The target is a plasmid stabilization protein from Flavobacterium sp.

Target sequence: MEIIFMNSYLRALKKIKNADLILDLNKAIENVENAVTFSEILNVKKLSGFSNCYRIKVNNYRIGLVLDNNVITFVQFEHRKDIYKKFP

Starting nanobody binder, numbered sequentially along the chain: QVQLQESGGGLVQAGGSLRLSCAASGTTSGIRSYGWYRQAPGKERELVAGIFPYDVPWYADSVKSRFTISRDNAKNTVYLQMNSLKPEDTAVYYCAARKPLSDDPAYWGQGTQVTVSS

All structures and binding outcomes here are computed predictions, not assay results.

The first mutant combines Y54D, Y59S and D103L. In the starting design, our initial baseline, Y54 in CDR2 rests against target I3, F5 and E33 and hydrogen-bonds to E33. Y59 has no lasting contact, and D103 in CDR3 forms a salt bridge with target K27. The prediction flags an affinity loss. The model cannot place this mutant reliably, perhaps because aspartate brings negative charge to a hydrophobic patch beside a glutamate.

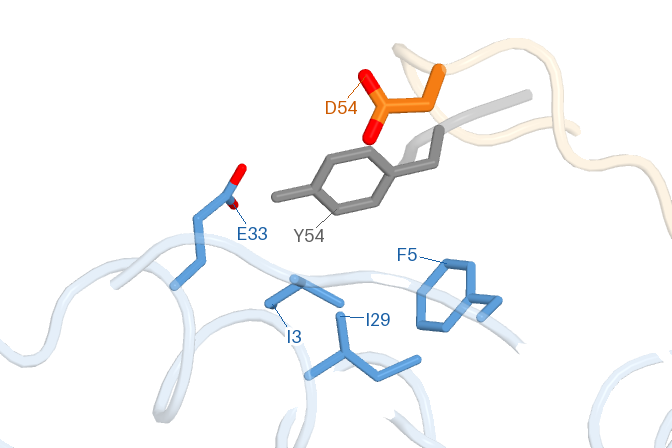
Y54D overlaid on the baseline pose near target I3, F5, I29 and E33, with the old side chain gray, the new one orange and target residues blue. Throughout, dashed lines are the polar contacts of just the one model drawn; the text follows the consensus of the predictions, so the two can differ.

R32L and L101W come next. R32 in CDR1 pairs with target E33, while L101 in CDR3 lies against target E30 and hydrogen-bonds to it through the backbone. As I read the prediction, this is a loss for binding. No dependable pose emerges, and either the missing charge or the bulky tryptophan could be responsible.

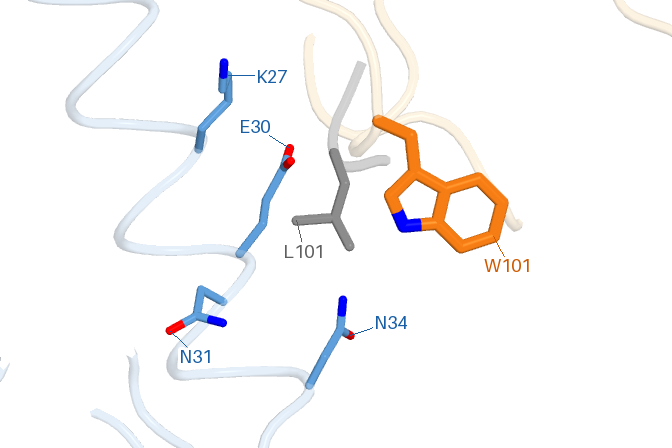
L101W overlaid on the baseline pose near target K27, E30, N31 and N34.

Now consider F52L, Y54L and S102A. F52 in CDR2 sits against target I22, L23 and N26, Y54 covers target I3 and F5, and S102 in CDR3 grazes target K27. Together, these mutations weaken predicted affinity. The binding mode is uncertain; leucines stay hydrophobic but may not replace broad aromatic rings.

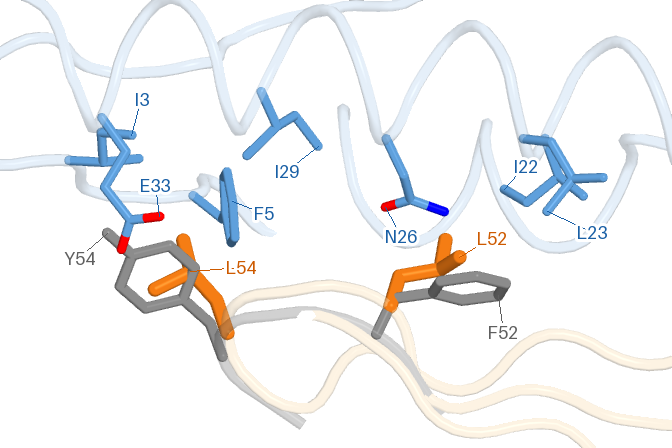
Y54L and F52L overlaid on the baseline pose near target I3, F5, I22 and L23.

Another mutant joins F52L with V56A and S102N. Alongside the F52 and S102 contacts just described, V56 in CDR2 touches target F5 and L10. Computed affinity falls below the baseline. The pose is again unresolved, possibly because two hydrophobic side chains shrink at once.

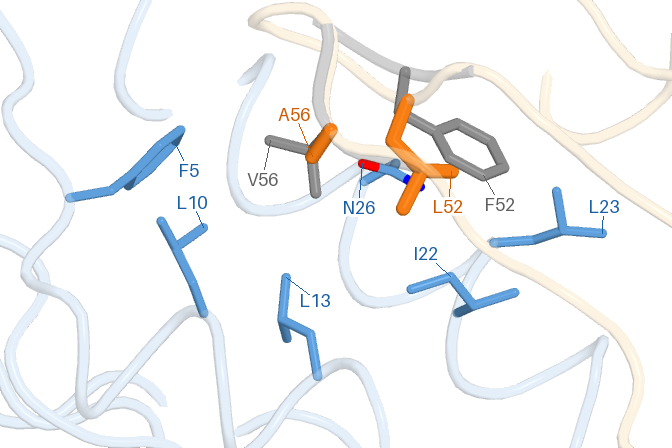
F52L and V56A overlaid on the baseline pose near target F5, L10, I22 and L23.

L101V and S102A shorten the leucine against target E30 and remove the hydroxyl near target K27. The change seems to hurt predicted binding. Without a trustworthy pose, we can only guess that valine reaches the target helix poorly.

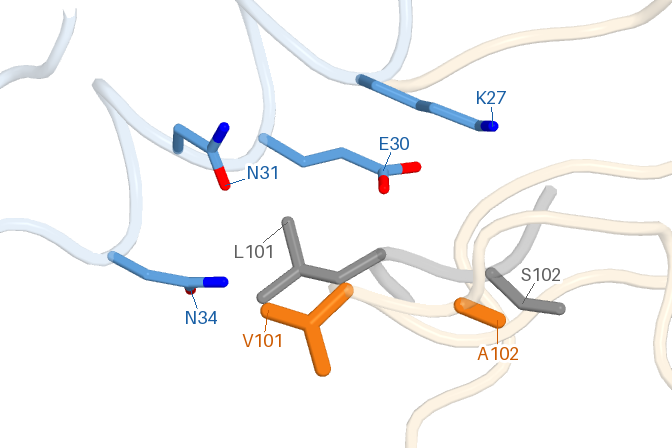
L101V and S102A with target K27, E30, N31 and N34.

P53S and R98Y alter two loops. P53 in CDR2 only brushes target F5, N26 and E30, while R98 in CDR3 makes a salt bridge with E30. Introducing the pair greatly increases predicted affinity, and both enter the baseline. S53 hydrogen-bonds to target N26 and E30, including a backbone bond to N26, and Y98 lies against target L23. Binder S33 also bonds to N26, Y54 reaches target I29 and W58 reaches target I16, while V56 leaves target F5. Serine supplies a hydroxyl and a backbone NH that proline lacks, and tyrosine suits an exposed leucine, but their contributions cannot be separated.

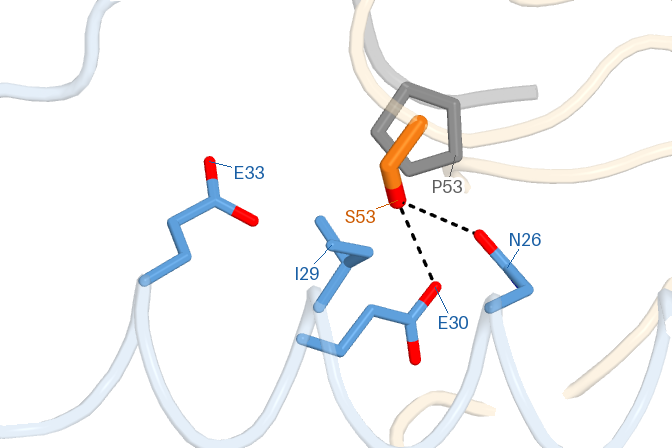
P53S with target N26, I29, E30 and E33.

Y54S and V56M follow. Y54 now spans target I3, F5, I29 and E33, whereas V56 only skims target L13. The model flags a large affinity loss. It finds no reliable placement, plausibly because serine is too small to cover the hydrophobic patch, although methionine may also interfere.

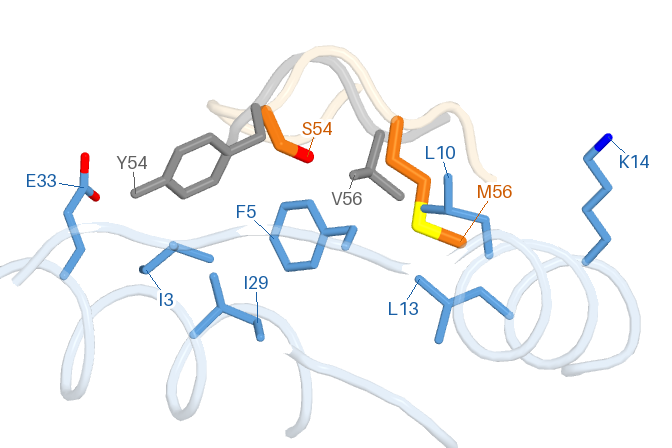
Y54S and V56M overlaid on the baseline pose near target I3, F5, L13 and I29.

The next mutant carries S33T and L101M. Binder S33 in CDR1 hydrogen-bonds to target N26 and E30, and L101 contacts target E30 and N31. I read the prediction as a major loss for binding. Both replacements keep those contacts, though S53 loses its side-chain bond to target N26 and W58 loses its packing against target I16. These modest shifts do not readily explain the drop.

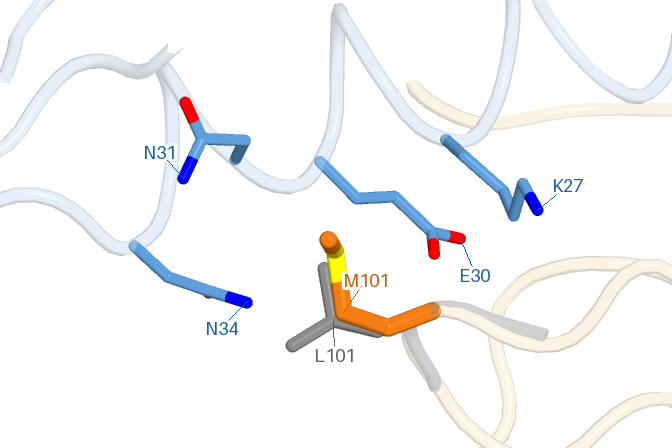
L101M with target K27, E30, N31 and N34.

F52E, S53N and W58Y all fall in CDR2. F52 covers target I22, L23 and N26, and S53 bonds to N26 and E30. W58 nestles against target I16, A19 and I22, hydrogen-bonding to the I16 backbone. The trio sharply weakens predicted affinity. No convincing pose results. Charge against hydrophobic residues is a likely problem, and tyrosine may not reproduce the tryptophan's bonding geometry.

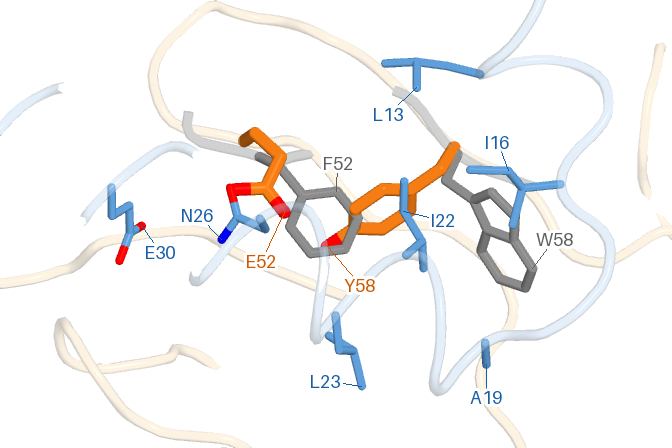
W58Y and F52E overlaid on the baseline pose near target I16, A19, I22 and L23.

T28I, P100Y and L101M are tried together. T28 in CDR1 has no persistent contact, P100 in CDR3 grazes target E30, and L101 meets E30 and N31. Computed affinity rises above the baseline, so all three are kept. I28 remains out of contact, Y100 lies against target E30 and N34, and M101 keeps the leucine's contacts while adding target K27. D103 also settles against K27, and S53 loses its side-chain bond to target N26. Broader coverage of the helix may explain the gain. L101M's presence here also casts suspicion on S33T in the earlier pairing, without proving it.

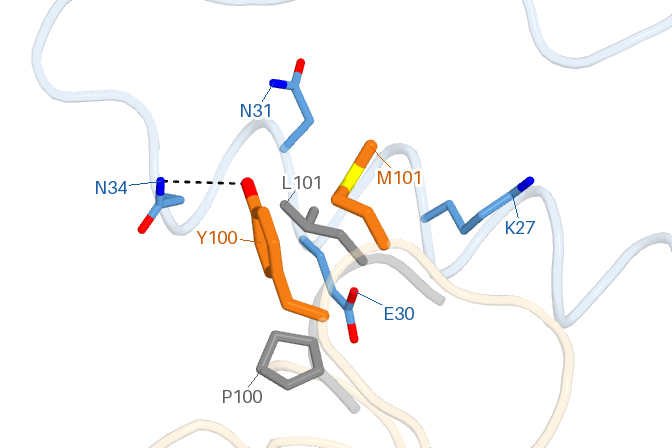
L101M and P100Y with target K27, E30, N31 and N34.

Next come F52I, Y98Q and S102G. F52 and Y98 both contact target L23, and S102 lightly touches target K27 and E30. The change seems to hurt predicted binding severely. The pose is undetermined; losing both rings around L23 may matter, as may glycine's added flexibility.

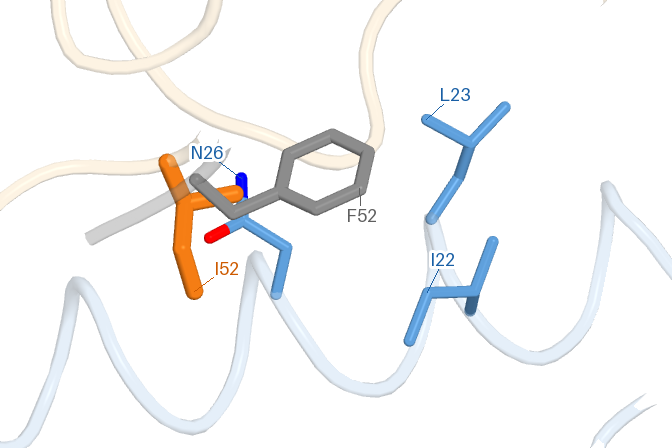
F52I overlaid on the baseline pose near target I22, L23 and N26.

D103S is tested alone. The aspartate touches target L23 and forms a salt bridge with K27, but also sits near the like-charged target D24. Introducing serine increases predicted affinity, and it joins the baseline. S103 still contacts L23 and K27, and binder framework residue L47 gains contact with L23, while Y54 loses its packing against target E33. Relieving repulsion from D24 probably outweighs the lost salt bridge, a reminder to check a charge's whole neighborhood.

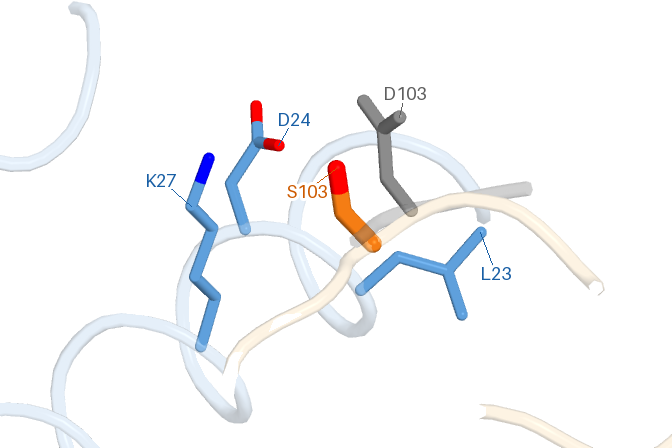
D103S with target L23, D24 and K27.

F52Q and Y98S replace the ring against target I22, L23 and N26 and the other ring beside L23. The prediction flags a steep affinity loss. The model settles on no clear pose, consistent with polar side chains covering this hydrophobic surface poorly.

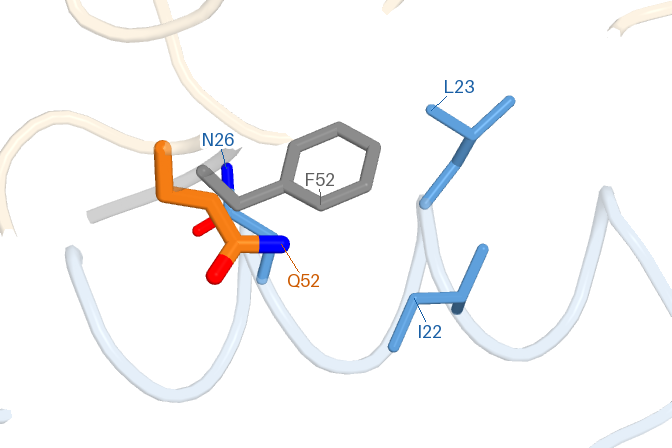
F52Q overlaid on the baseline pose near target I22, L23 and N26.

Y54D now appears by itself, replacing the tyrosine that covers target I3, F5 and I29 and bonds to target E33. As I read the prediction, it is a large loss for binding. No credible pose remains, and this time one mutation is responsible. Aspartate probably both uncovers the hydrophobic patch and repels E33.

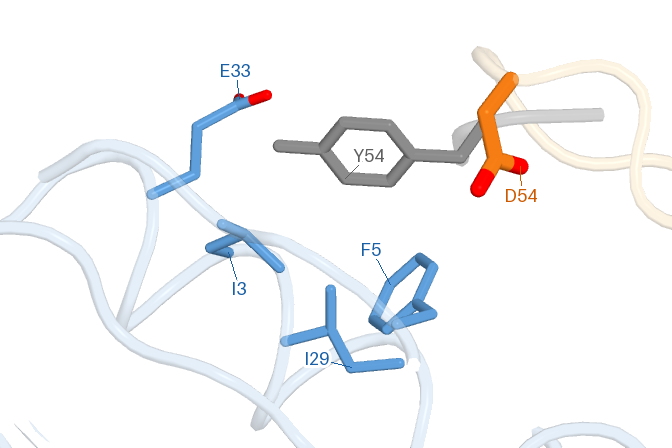
Y54D overlaid on the baseline pose near target I3, F5, I29 and E33.

V56A trims a side chain that only just reaches target L13. The mutation strongly weakens predicted affinity. A56 has no stable contact, S53 loses its backbone bond to target N26, and W58 loses packing against target I16. New contacts, from binder S33 to target E30 and from Y54 to target E33, evidently do not compensate. Valine may support the shape of CDR2, since its own contact explains little.

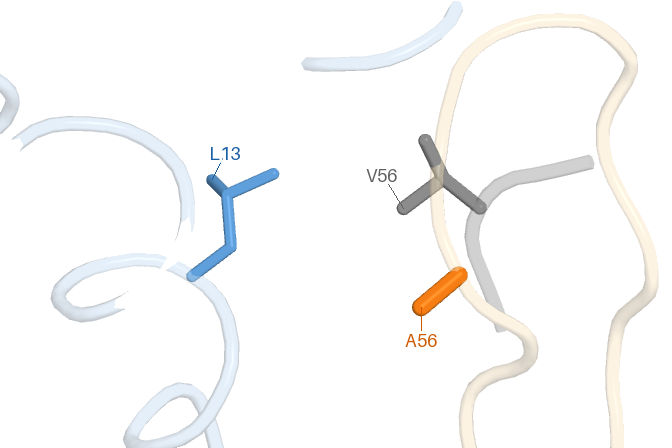
V56A with target L13.

Y100S removes a ring that lies along target E30 and N34 and hydrogen-bonds to target E33 and the E30 backbone. Computed affinity drops below the baseline. S100 bonds to target E30 and N34, and binder R32 and S33 gain contacts, but S53 lets go of E30 and W58 loses packing against target I16. The new hydrogen bonds apparently cannot replace the ring's coverage.

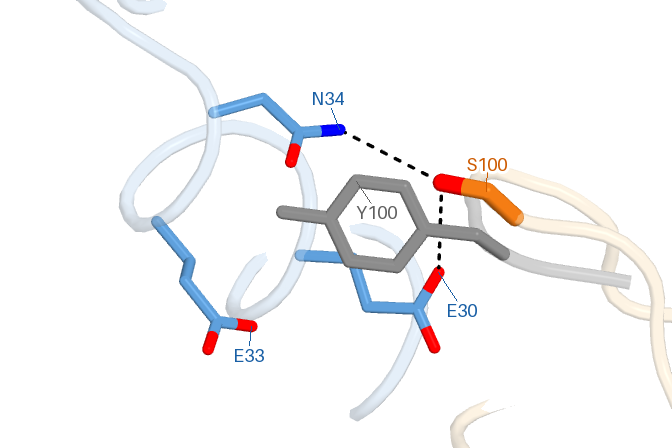
Y100S with target E30, E33 and N34.

S53M replaces a serine that bonds to target N26 through its backbone and to E30 through its hydroxyl. The change seems to do little to predicted binding, so the baseline stands. M53 keeps the backbone bond and leans on target I29, E30 and E33. V56 regains target F5 and M101 regains target K27, while Y100 loses its hydrogen bonds and L47 leaves target L23. Added packing probably offsets the lost interactions.

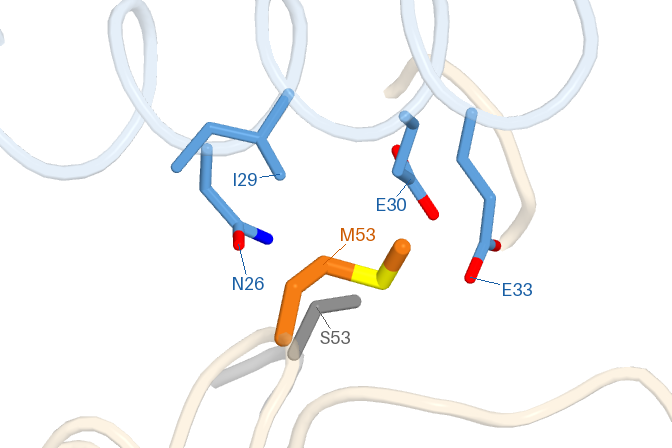
S53M with target N26, I29, E30 and E33.

The best design carries T28I, P53S, R98Y, P100Y, L101M and D103S. It has a confidently modelled interface and is predicted to bind far better than the start.

Final sequence: QVQLQESGGGLVQAGGSLRLSCAASGTISGIRSYGWYRQAPGKERELVAGIFSYDVPWYADSVKSRFTISRDNAKNTVYLQMNSLKPEDTAVYYCAAYKYMSSDPAYWGQGTQVTVSS

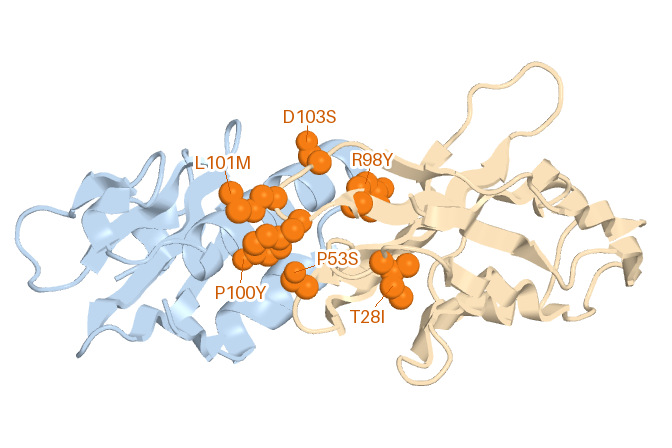
The final complex, with the target pale blue, the binder pale orange and side chains that differ from the start as orange spheres.

Against this target, the predictions favor broad aromatic coverage: Y54 over target I3, F5 and I29, F52 and Y98 around target L23, W58 by target I16, A19 and I22, and Y100 along target E30 and N34. The evidence is most direct for Y54 and Y100, which were each mutated alone. Position 53 accepts serine or methionine, both able to offer a backbone NH to target N26. Valine is favored at 56 and a small neutral residue at 103, while methionine fits at 101. The favored design also retains binder R32 against target E33, S33 against target N26, and framework D61 and K64 against target K17 and the K14 backbone, though none was tested in isolation. The predictions argue against shrinking the aromatic residues or V56, and against acidic side chains on the hydrophobic patches or beside target D24 and E33.